Mutating an antibody Fv against an Aquificota YPEB domain protein

The target was a peptidase propeptide and YPEB domain-containing protein from Aquificota, possibly just one domain of it. The site was a largely helical surface mixing charged and hydrophobic side chains, bordered by loop and strand residues.

Target sequence: MLFQKSFWLNLVLLVGFSFSCPASISIEDAIRIAKPYVGEVIHSSKGQSKKTGECYYRVRGTEGTALIDAKDGKLIRFYRSR

Starting Fv: VH: QVQLTESGPGLVAPSQSLSITCTVSGFSLTYYVDHWVRQPPGKGLEWLVVISPIGNTYYNSALKSRLSISKDNSKSQVFLKMNSLQTDDTAMYYCARLYPLWYWGQGTTLTVSS VL: DIELTQSPATLSVTPGDSVSLSCRASQSVSNSLHWYQQKSHESPRLLIKYANKLLSGIPSRFSGSGSGTDFTLSINSVETEDFGMYFCQQDTRYPLTFGGGTKLEIK

The predicted pose of the binder on its target:
């Protein structure tokens, strides 16, 4: 009886670390949405806002970097390159 | 529900200019790009131009000298203009929101004829 | 500009036949190749994006394969509603370009 209680505690700790934010669009869609802002794409990644918990795609290109909302593909922010 | 509707003059004489309006509903032009594509009768599709929410534009280089695009976000309208029309500009003209979901307008026919 | 060459230009088939439509790019487009259906007097309808990703609401008899320069749209057991034009399109580079199309028609 005591052995089974310690097993469950270890399992709960592992599960408690792995959550994610919802995404409705793919990174490929985000790259296409970003292209008119950023030009030729150099790098792309998925991120999560610390303040809102919402997922976004960061797309960096020759003309700048765009943050694209992972739910609906809206532009969150654009940083123009110098 | 997302809709795009093109309206234009229908028939235009050669050497004149075209102006086509795309009116959108169900989404905001401040958040999504708008593409233009044409299709001559019985032929394939030719991409013309894209305009971004902040006004960045990219033109098909084959047509760039004759095309301009603008928009009015408050009216939910995009305006395509083409100068120096010739008979081979006769086509169905579409506006579209291609990403993240592909939405196309019904198209508007332009005939260039004397 | 990236040219997309579709073959054959026309496929004449009986409902129930299975068919494959070819699209070849003049240079690599990786997986940035999309397939459209267009029926008479209608706007294009996207069937498959990124070479092999079937859109929601499109019948499972449609499938796509390939990468790089050679792509195939397959229709398993053609239905009468499938007759019309089929186009491929790339978006790796501007200008966006379309293939010349394949007409699927009843024999």
């Amino acid at each position: 009886m005591l052995f089974q209680k310690s097993f469950w505690l270890n399992l709960v700790l592992l599960v408690g670390f792995s959550f994610s934010c919802p995404a409705s669009i793919s990174i490929e869609d985000a790259i296409r949405i970003a292209k008119p802002y950023v030009g030729e794409v150099i790098h792309s990644s998925k991120g999560q806002s610390k303040k809102t918990g919402e997922c976004y795609y960061r797309v960096r290109g020759t003309e700048g970097t765009a943050l694209i909302d992972a739910k609906d593909g809206k532009l969150i922010r654009f940083y123009r390159s110098r | 529900q997302v809709q795009l509707t093109e309206s234009g003059p229908g028939l235009v004489a050669p050497s004149q200019s075209l102006s086509i309006t795309c009116t959108v509903s169900g989404f905001s032009l401040t958040y999504y790009v708008d593409h233009w594509v044409r299709q001559p009768p019985g032929k394939g599709l030719e991409w013309l131009v894209v305009i971004s929410p902040i006004g960045n534009t990219y033109y098909n280089s084959a047509l760039k000298s004759r095309l301009s695009i603008s928009k009015d976000n408050s009216k939910s309208q995009v305006f395509l203009k083409m100068n120096s029309l010739q008979t081979d500009d006769t086509a169905m003209y579409y506006c579209a929101r291609l990403y993240p979901l592909w939405y196309w307008g019904q198209g508007t026919t332009l005939t260039v004829s004397s | 500009d990236i040219e997309l060459t579709q073959s054959p230009a026309t496929l004449s088939v009986t409902p129930g036949d299975s068919v494959s439509l070819s699209c070849r790019a003049s240079q690599s487009v990786s997986n940035s190749l999309h397939w459209y259906q267009q029926k008479s007097h209608e706007s294009p309808r996207l069937l498959i994006k990124y070479a092999n990703k079937l859109l929601s609401g499109i019948p499972s008899r449609f499938s796509g394969s390939g990468s790089g320069t050679d792509f195939t749209l397959s229709i398993n057991s053609v239905e009468t509603e499938d007759f019309g034009m089929y186009f491929c399109q790339q978006d790796t580079r501007y200008p966006l370009t379309f293939g010349g199309g394949t007409k699927l028609e009843i024999k």

Binder residues are labelled VH or VL and numbered sequentially along each chain; unlabelled residues belong to the target. All structures and outcomes were computed rather than measured, so real binding may differ.

1. The first variant combined VH Y31D, VH S52L and VL T92D. The predicted outcome was a large loss of affinity against the starting design. Originally, VH Tyr31 lay against Lys74, VH Ser52 touched Tyr37, and the VL Thr92 backbone hydrogen-bonded to Lys35. The variant had no reliable pose, leaving the cause open.

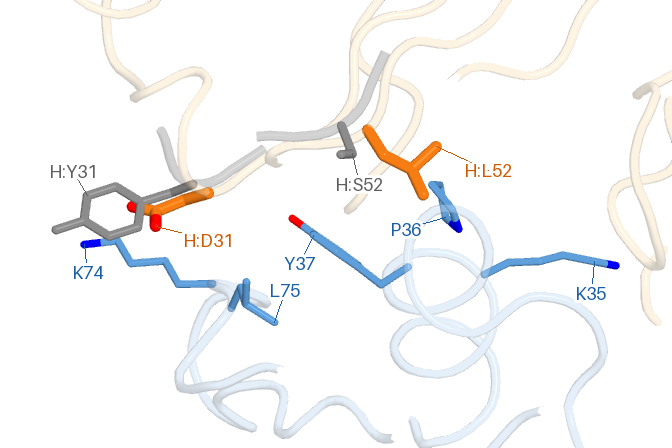
VH Y31D and S52L near Lys74 and Tyr37, overlaid on the earlier pose, with old side chains gray, new ones orange and target residues blue. Here and below, any dashes link polar atoms that lie close in one sampled model; only those that persist from model to model count as bonds in the text.

2. The VH I54F and VL K49H mutations severely compromised predicted affinity. VH Ile54 in CDR-H2 had nestled against Tyr37 and Phe78, while framework residue VL Lys49 formed a salt bridge with Asp29. Phenylalanine is bulkier and histidine mostly neutral, so crowding or lost charge pairing was plausible, though the new contacts were uncertain.

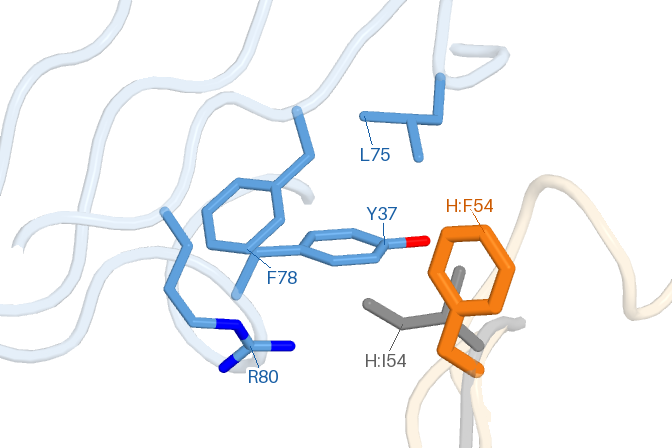
VH I54F near Tyr37 and Phe78, overlaid on the earlier pose.

3. With VH N56I and VL S32N in place, the Fv was predicted to bind far more loosely. VH Asn56 had hydrogen-bonded to the Pro36 backbone, and VL Ser32 in CDR-L1 to Arg32. An isoleucine side chain cannot make such a bond, but without a dependable pose neither mutation could be singled out.

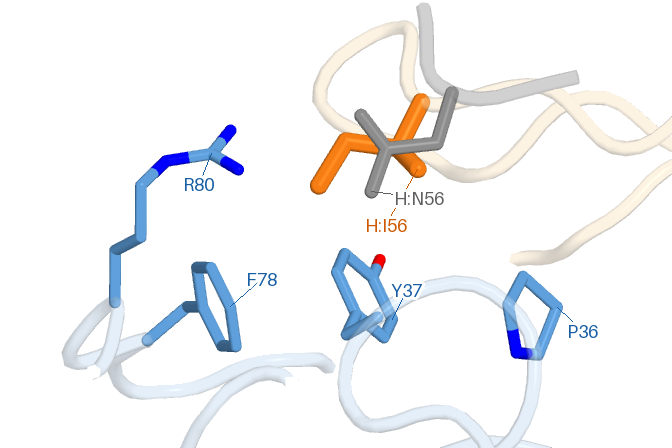
VH N56I near Pro36 and Tyr37.

4. Given VH S52L, VL S32N and VL L55V, the model expected greatly diminished binding. Both serines had touched the target, whereas VL Leu55 in CDR-L2 had no consistent contact. Enlarging two small interface residues may have spoiled the fit, although the variant could not be placed reliably.

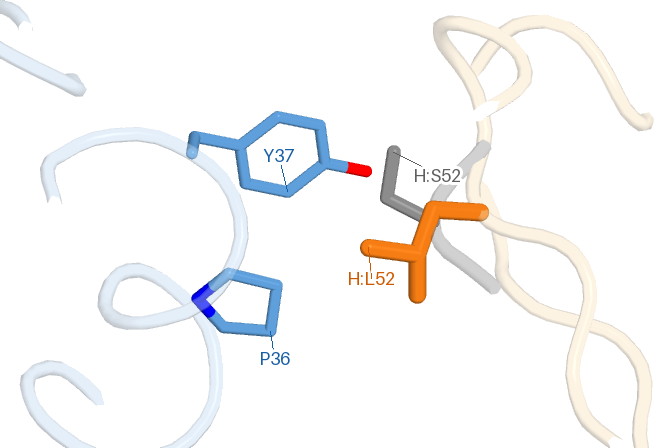
VH S52L beside Pro36 and Tyr37.

5. For VH S52L with VH W102E, the prediction was a large loss of affinity. VH Trp102 in CDR-H3 had only grazed Asp29. Glutamate there might have repelled that acid, but the pose was uncertain and the leucine beside Tyr37 was also a suspect.

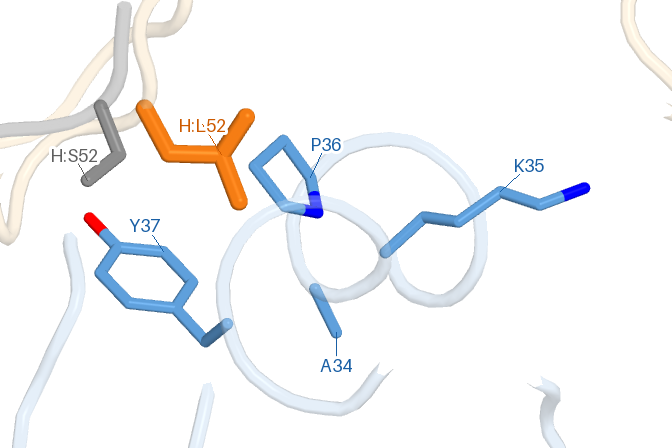
VH S52L near Pro36 and Tyr37, overlaid on the earlier pose.

6. The VH Y31D, VH S52L and VL S32D mutations sharply reduced modelled affinity. The aspartates replaced residues touching Lys74 and Arg32, which in principle offered complementary charges. No trustworthy pose emerged to show whether either pair formed.

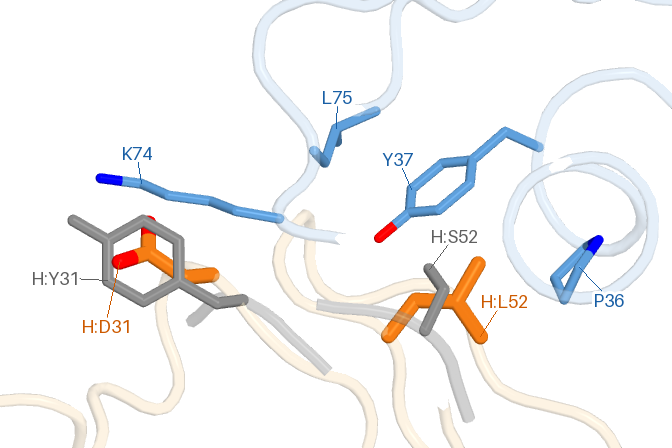
VH Y31D and S52L with Lys74, Pro36 and Tyr37.

7. Carrying VL S32D, T92A and Y94I, the Fv was expected to bind more loosely. In CDR-L3, VL Thr92 had held Lys35 through its backbone while VL Tyr94 lay against it. The new contacts were unresolved. Losing the aromatic ring may have hurt, as may adding an acid where VL Asp91 already paired with Arg32.

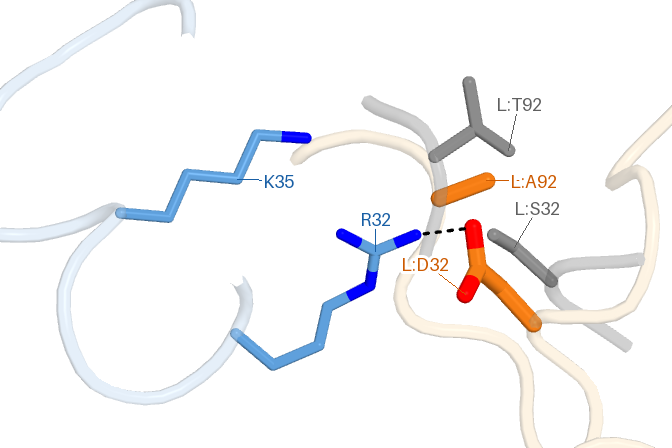
VL S32D and T92A near Arg32 and Lys35.

8. Given VH Y31D and Y99G, the model expected diminished binding, and the starting design remained the running best. VH Tyr99 in CDR-H3 had covered Arg32 and Ile33. Glycine would remove that surface and could loosen the loop, but the pose was unreliable and the two mutations' effects could not be separated.

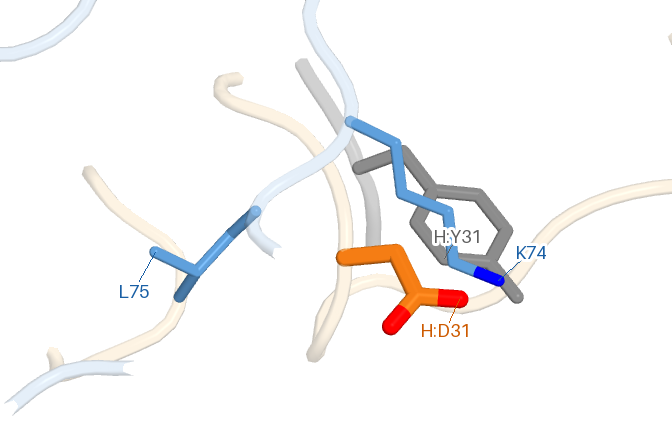
VH Y31D near Lys74 and Leu75.

9. For VH Y31D, V50P and Y58R, the predicted outcome was a large gain of affinity, making this variant the running best. VH Asp31 in CDR-H1 kept the tyrosine's contact with Lys74 and added a salt bridge. In CDR-H2, VH Pro50 touched Pro36 as valine had. VH Arg58 also stayed against Pro36, while gaining a hydrogen bond to its backbone and a salt bridge with Glu63, a combination suited to arginine's long stem and charged tip. Elsewhere, VH Asn56 gained contact with Tyr37, and the VL Asp91 backbone bonded to Lys35. Adding charge pairs without giving up packing probably helped, though no mutation was tested alone.

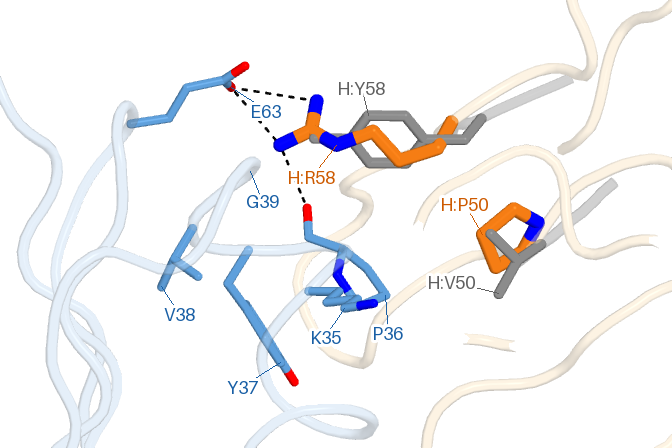
VH Y58R and V50P with Pro36, Tyr37 and Glu63.

10. The VH S52L and VL S32N mutations cut predicted affinity far below that of the new running best. Both residues gained contacts: VH Leu52 reached Pro36 as well as Tyr37, and VL Asn32 leaned on Arg32 while keeping the hydrogen bond. VH Asp31 and VH Ile54 added backbone hydrogen bonds to Leu75 and Tyr37 respectively, and VH Tyr32 met Gly73. However, VH Ile54 lost its packing against Tyr37 and Phe78, as did VH Asn56 against Pro36. The leucine may have displaced its CDR-H2 neighbours, costing more than the new contacts returned.

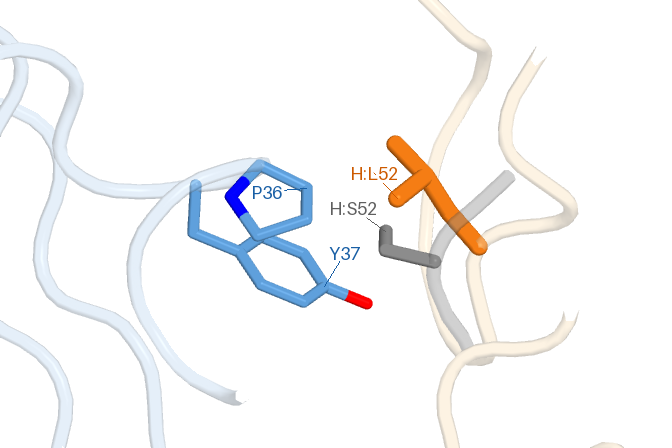
VH S52L next to Pro36 and Tyr37.

11. With VH D31N and VL Y50P, the Fv was predicted to bind much more loosely. Neutral asparagine could not keep the Lys74 salt bridge. VL Tyr50 in CDR-L2 had spanned Glu28, Asp29 and Arg32 and hydrogen-bonded to Asp29, a role proline was unlikely to fill. No reliable pose showed which loss mattered more.

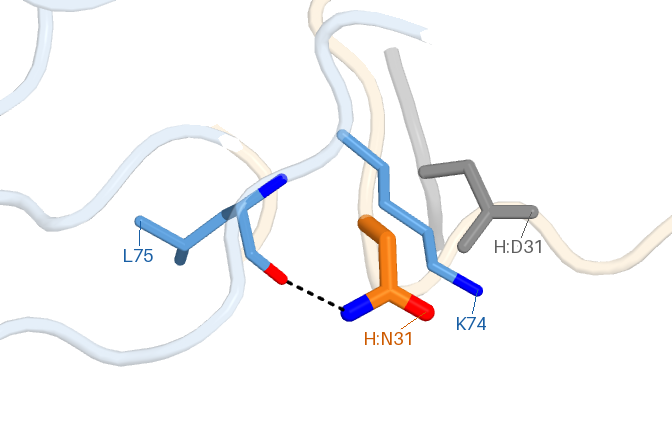
VH D31N near Lys74 and Leu75.

12. Given VH V33A and P50V, the model expected improved binding, and this variant became the running best. VH Val33 in CDR-H1 had touched Pro36, whereas alanine made no consistent target contact. VH position 50 returned to its original valine and still met Pro36, while VH Asn56 lost its packing there. The contacts did not explain the gain. It did suggest that VH Pro50 was dispensable, at least alongside VH Ala33.

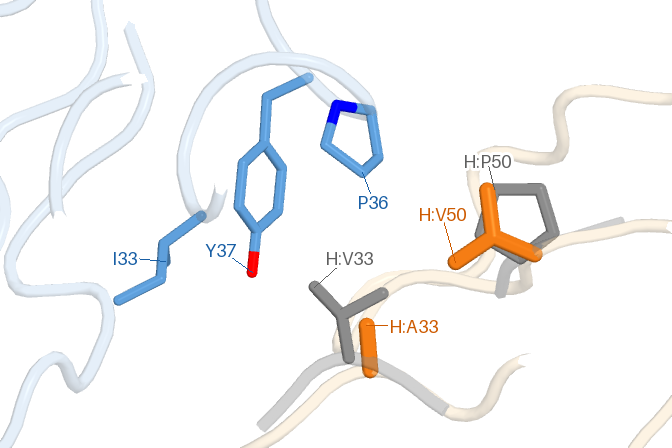
VH P50V and V33A around Ile33, Pro36 and Tyr37 of the target.

13. For VH N56V and W102R, the prediction was a large loss of affinity. VH Asn56 had by then only brushed Pro36, Tyr37 and Arg80, and VH Trp102 only brushed Asp29. Such slight contacts hardly accounted for the result, and the new pose was uncertain. Either residue may have supported the shape of its loop.

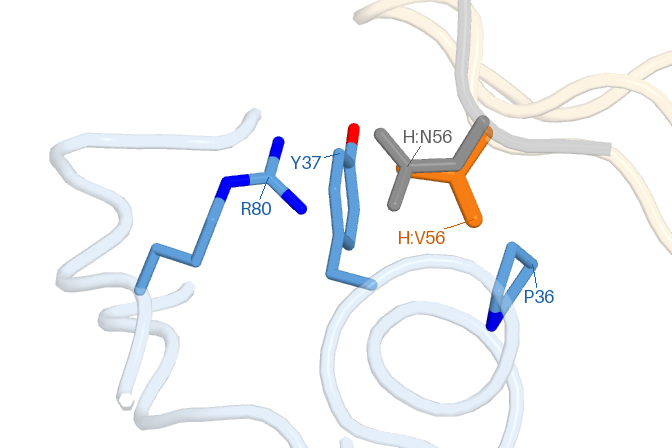
VH N56V near Pro36, Tyr37 and Arg80, overlaid on the earlier pose.

14. The VH Y99F, VL D91G and VL T92N mutations badly compromised computed affinity. Phenylalanine retained the ring that had covered Arg32 and Ile33, and VL Thr92 had bonded to Lys35 through its backbone. Glycine, however, removed the VL Asp91 carboxylate that paired with Arg32. That seemed the likeliest cause, though no dependable pose confirmed it.

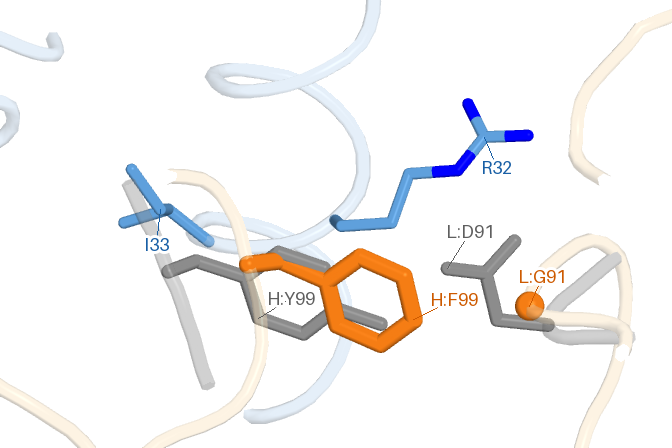
VH Y99F and VL D91G near Arg32 and Ile33, overlaid on the earlier pose.

15. Once VH P53Y and VL T92A were introduced, the Fv was expected to bind far more loosely. VH Pro53 had rested against Tyr37, and tyrosine may have crowded that spot or relaxed the CDR-H2 turn. Alanine could in principle keep the backbone bond to Lys35, but the variant's contacts were unresolved.

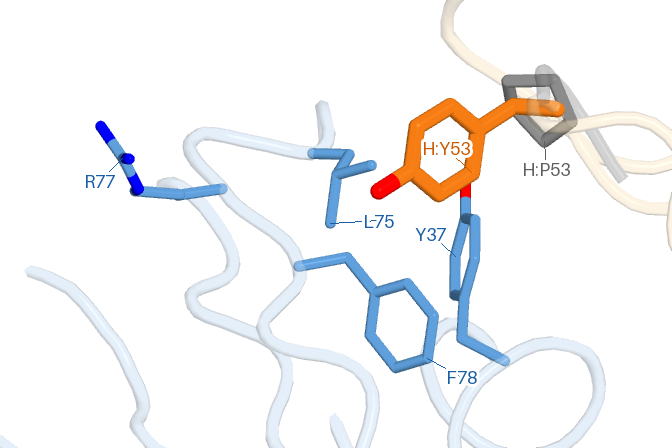
VH P53Y near Tyr37 and Phe78, overlaid on the earlier pose.

The best design overall was variant 12, which differed from the start by VH Y31D, V33A and Y58R. It was predicted to bind far better than the starting Fv, with a confidently modelled interface.

Final Fv: VH: QVQLTESGPGLVAPSQSLSITCTVSGFSLTDYADHWVRQPPGKGLEWLVVISPIGNTRYNSALKSRLSISKDNSKSQVFLKMNSLQTDDTAMYYCARLYPLWYWGQGTTLTVSS VL: DIELTQSPATLSVTPGDSVSLSCRASQSVSNSLHWYQQKSHESPRLLIKYANKLLSGIPSRFSGSGSGTDFTLSINSVETEDFGMYFCQQDTRYPLTFGGGTKLEIK

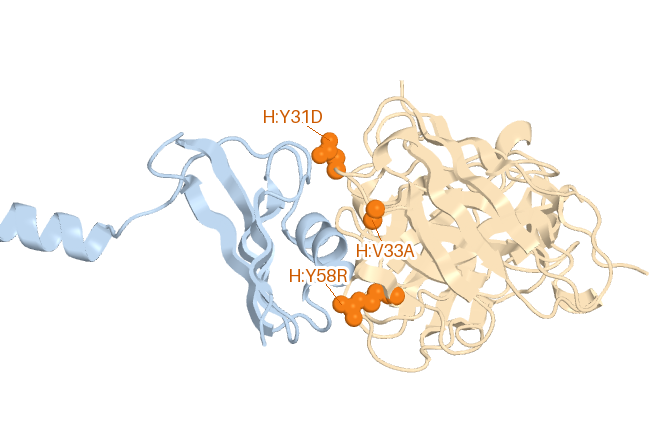
The final complex, with the target pale blue, the binder pale orange and side chains that differ from the start as orange spheres.

For this target, the predictions favored compact side chains around Pro36 and Tyr37 (VH Ala33, Val50, Ser52, Pro53 and Ile54), flanked by an acid at VH 31 for Lys74 and an arginine at VH 58 for Glu63. They favored keeping the rings of VH Tyr99 and VH Pro100 over Ile33, VL Tyr50 across Glu28, Asp29 and Arg32, and VL Tyr94 against Lys35. The remaining charged partners were VL Lys49 for Asp29 and VL Asp91 for Arg32, helped by a small polar residue at VL 32.

The predictions disfavored variants that enlarged VH 52, 53 or 54 or VL 32, stripped away those tyrosines or charge pairs, or replaced the lightly contacting VH Asn56 and VH Trp102. Every variant carried several mutations, so these preferences were inferred from combinations.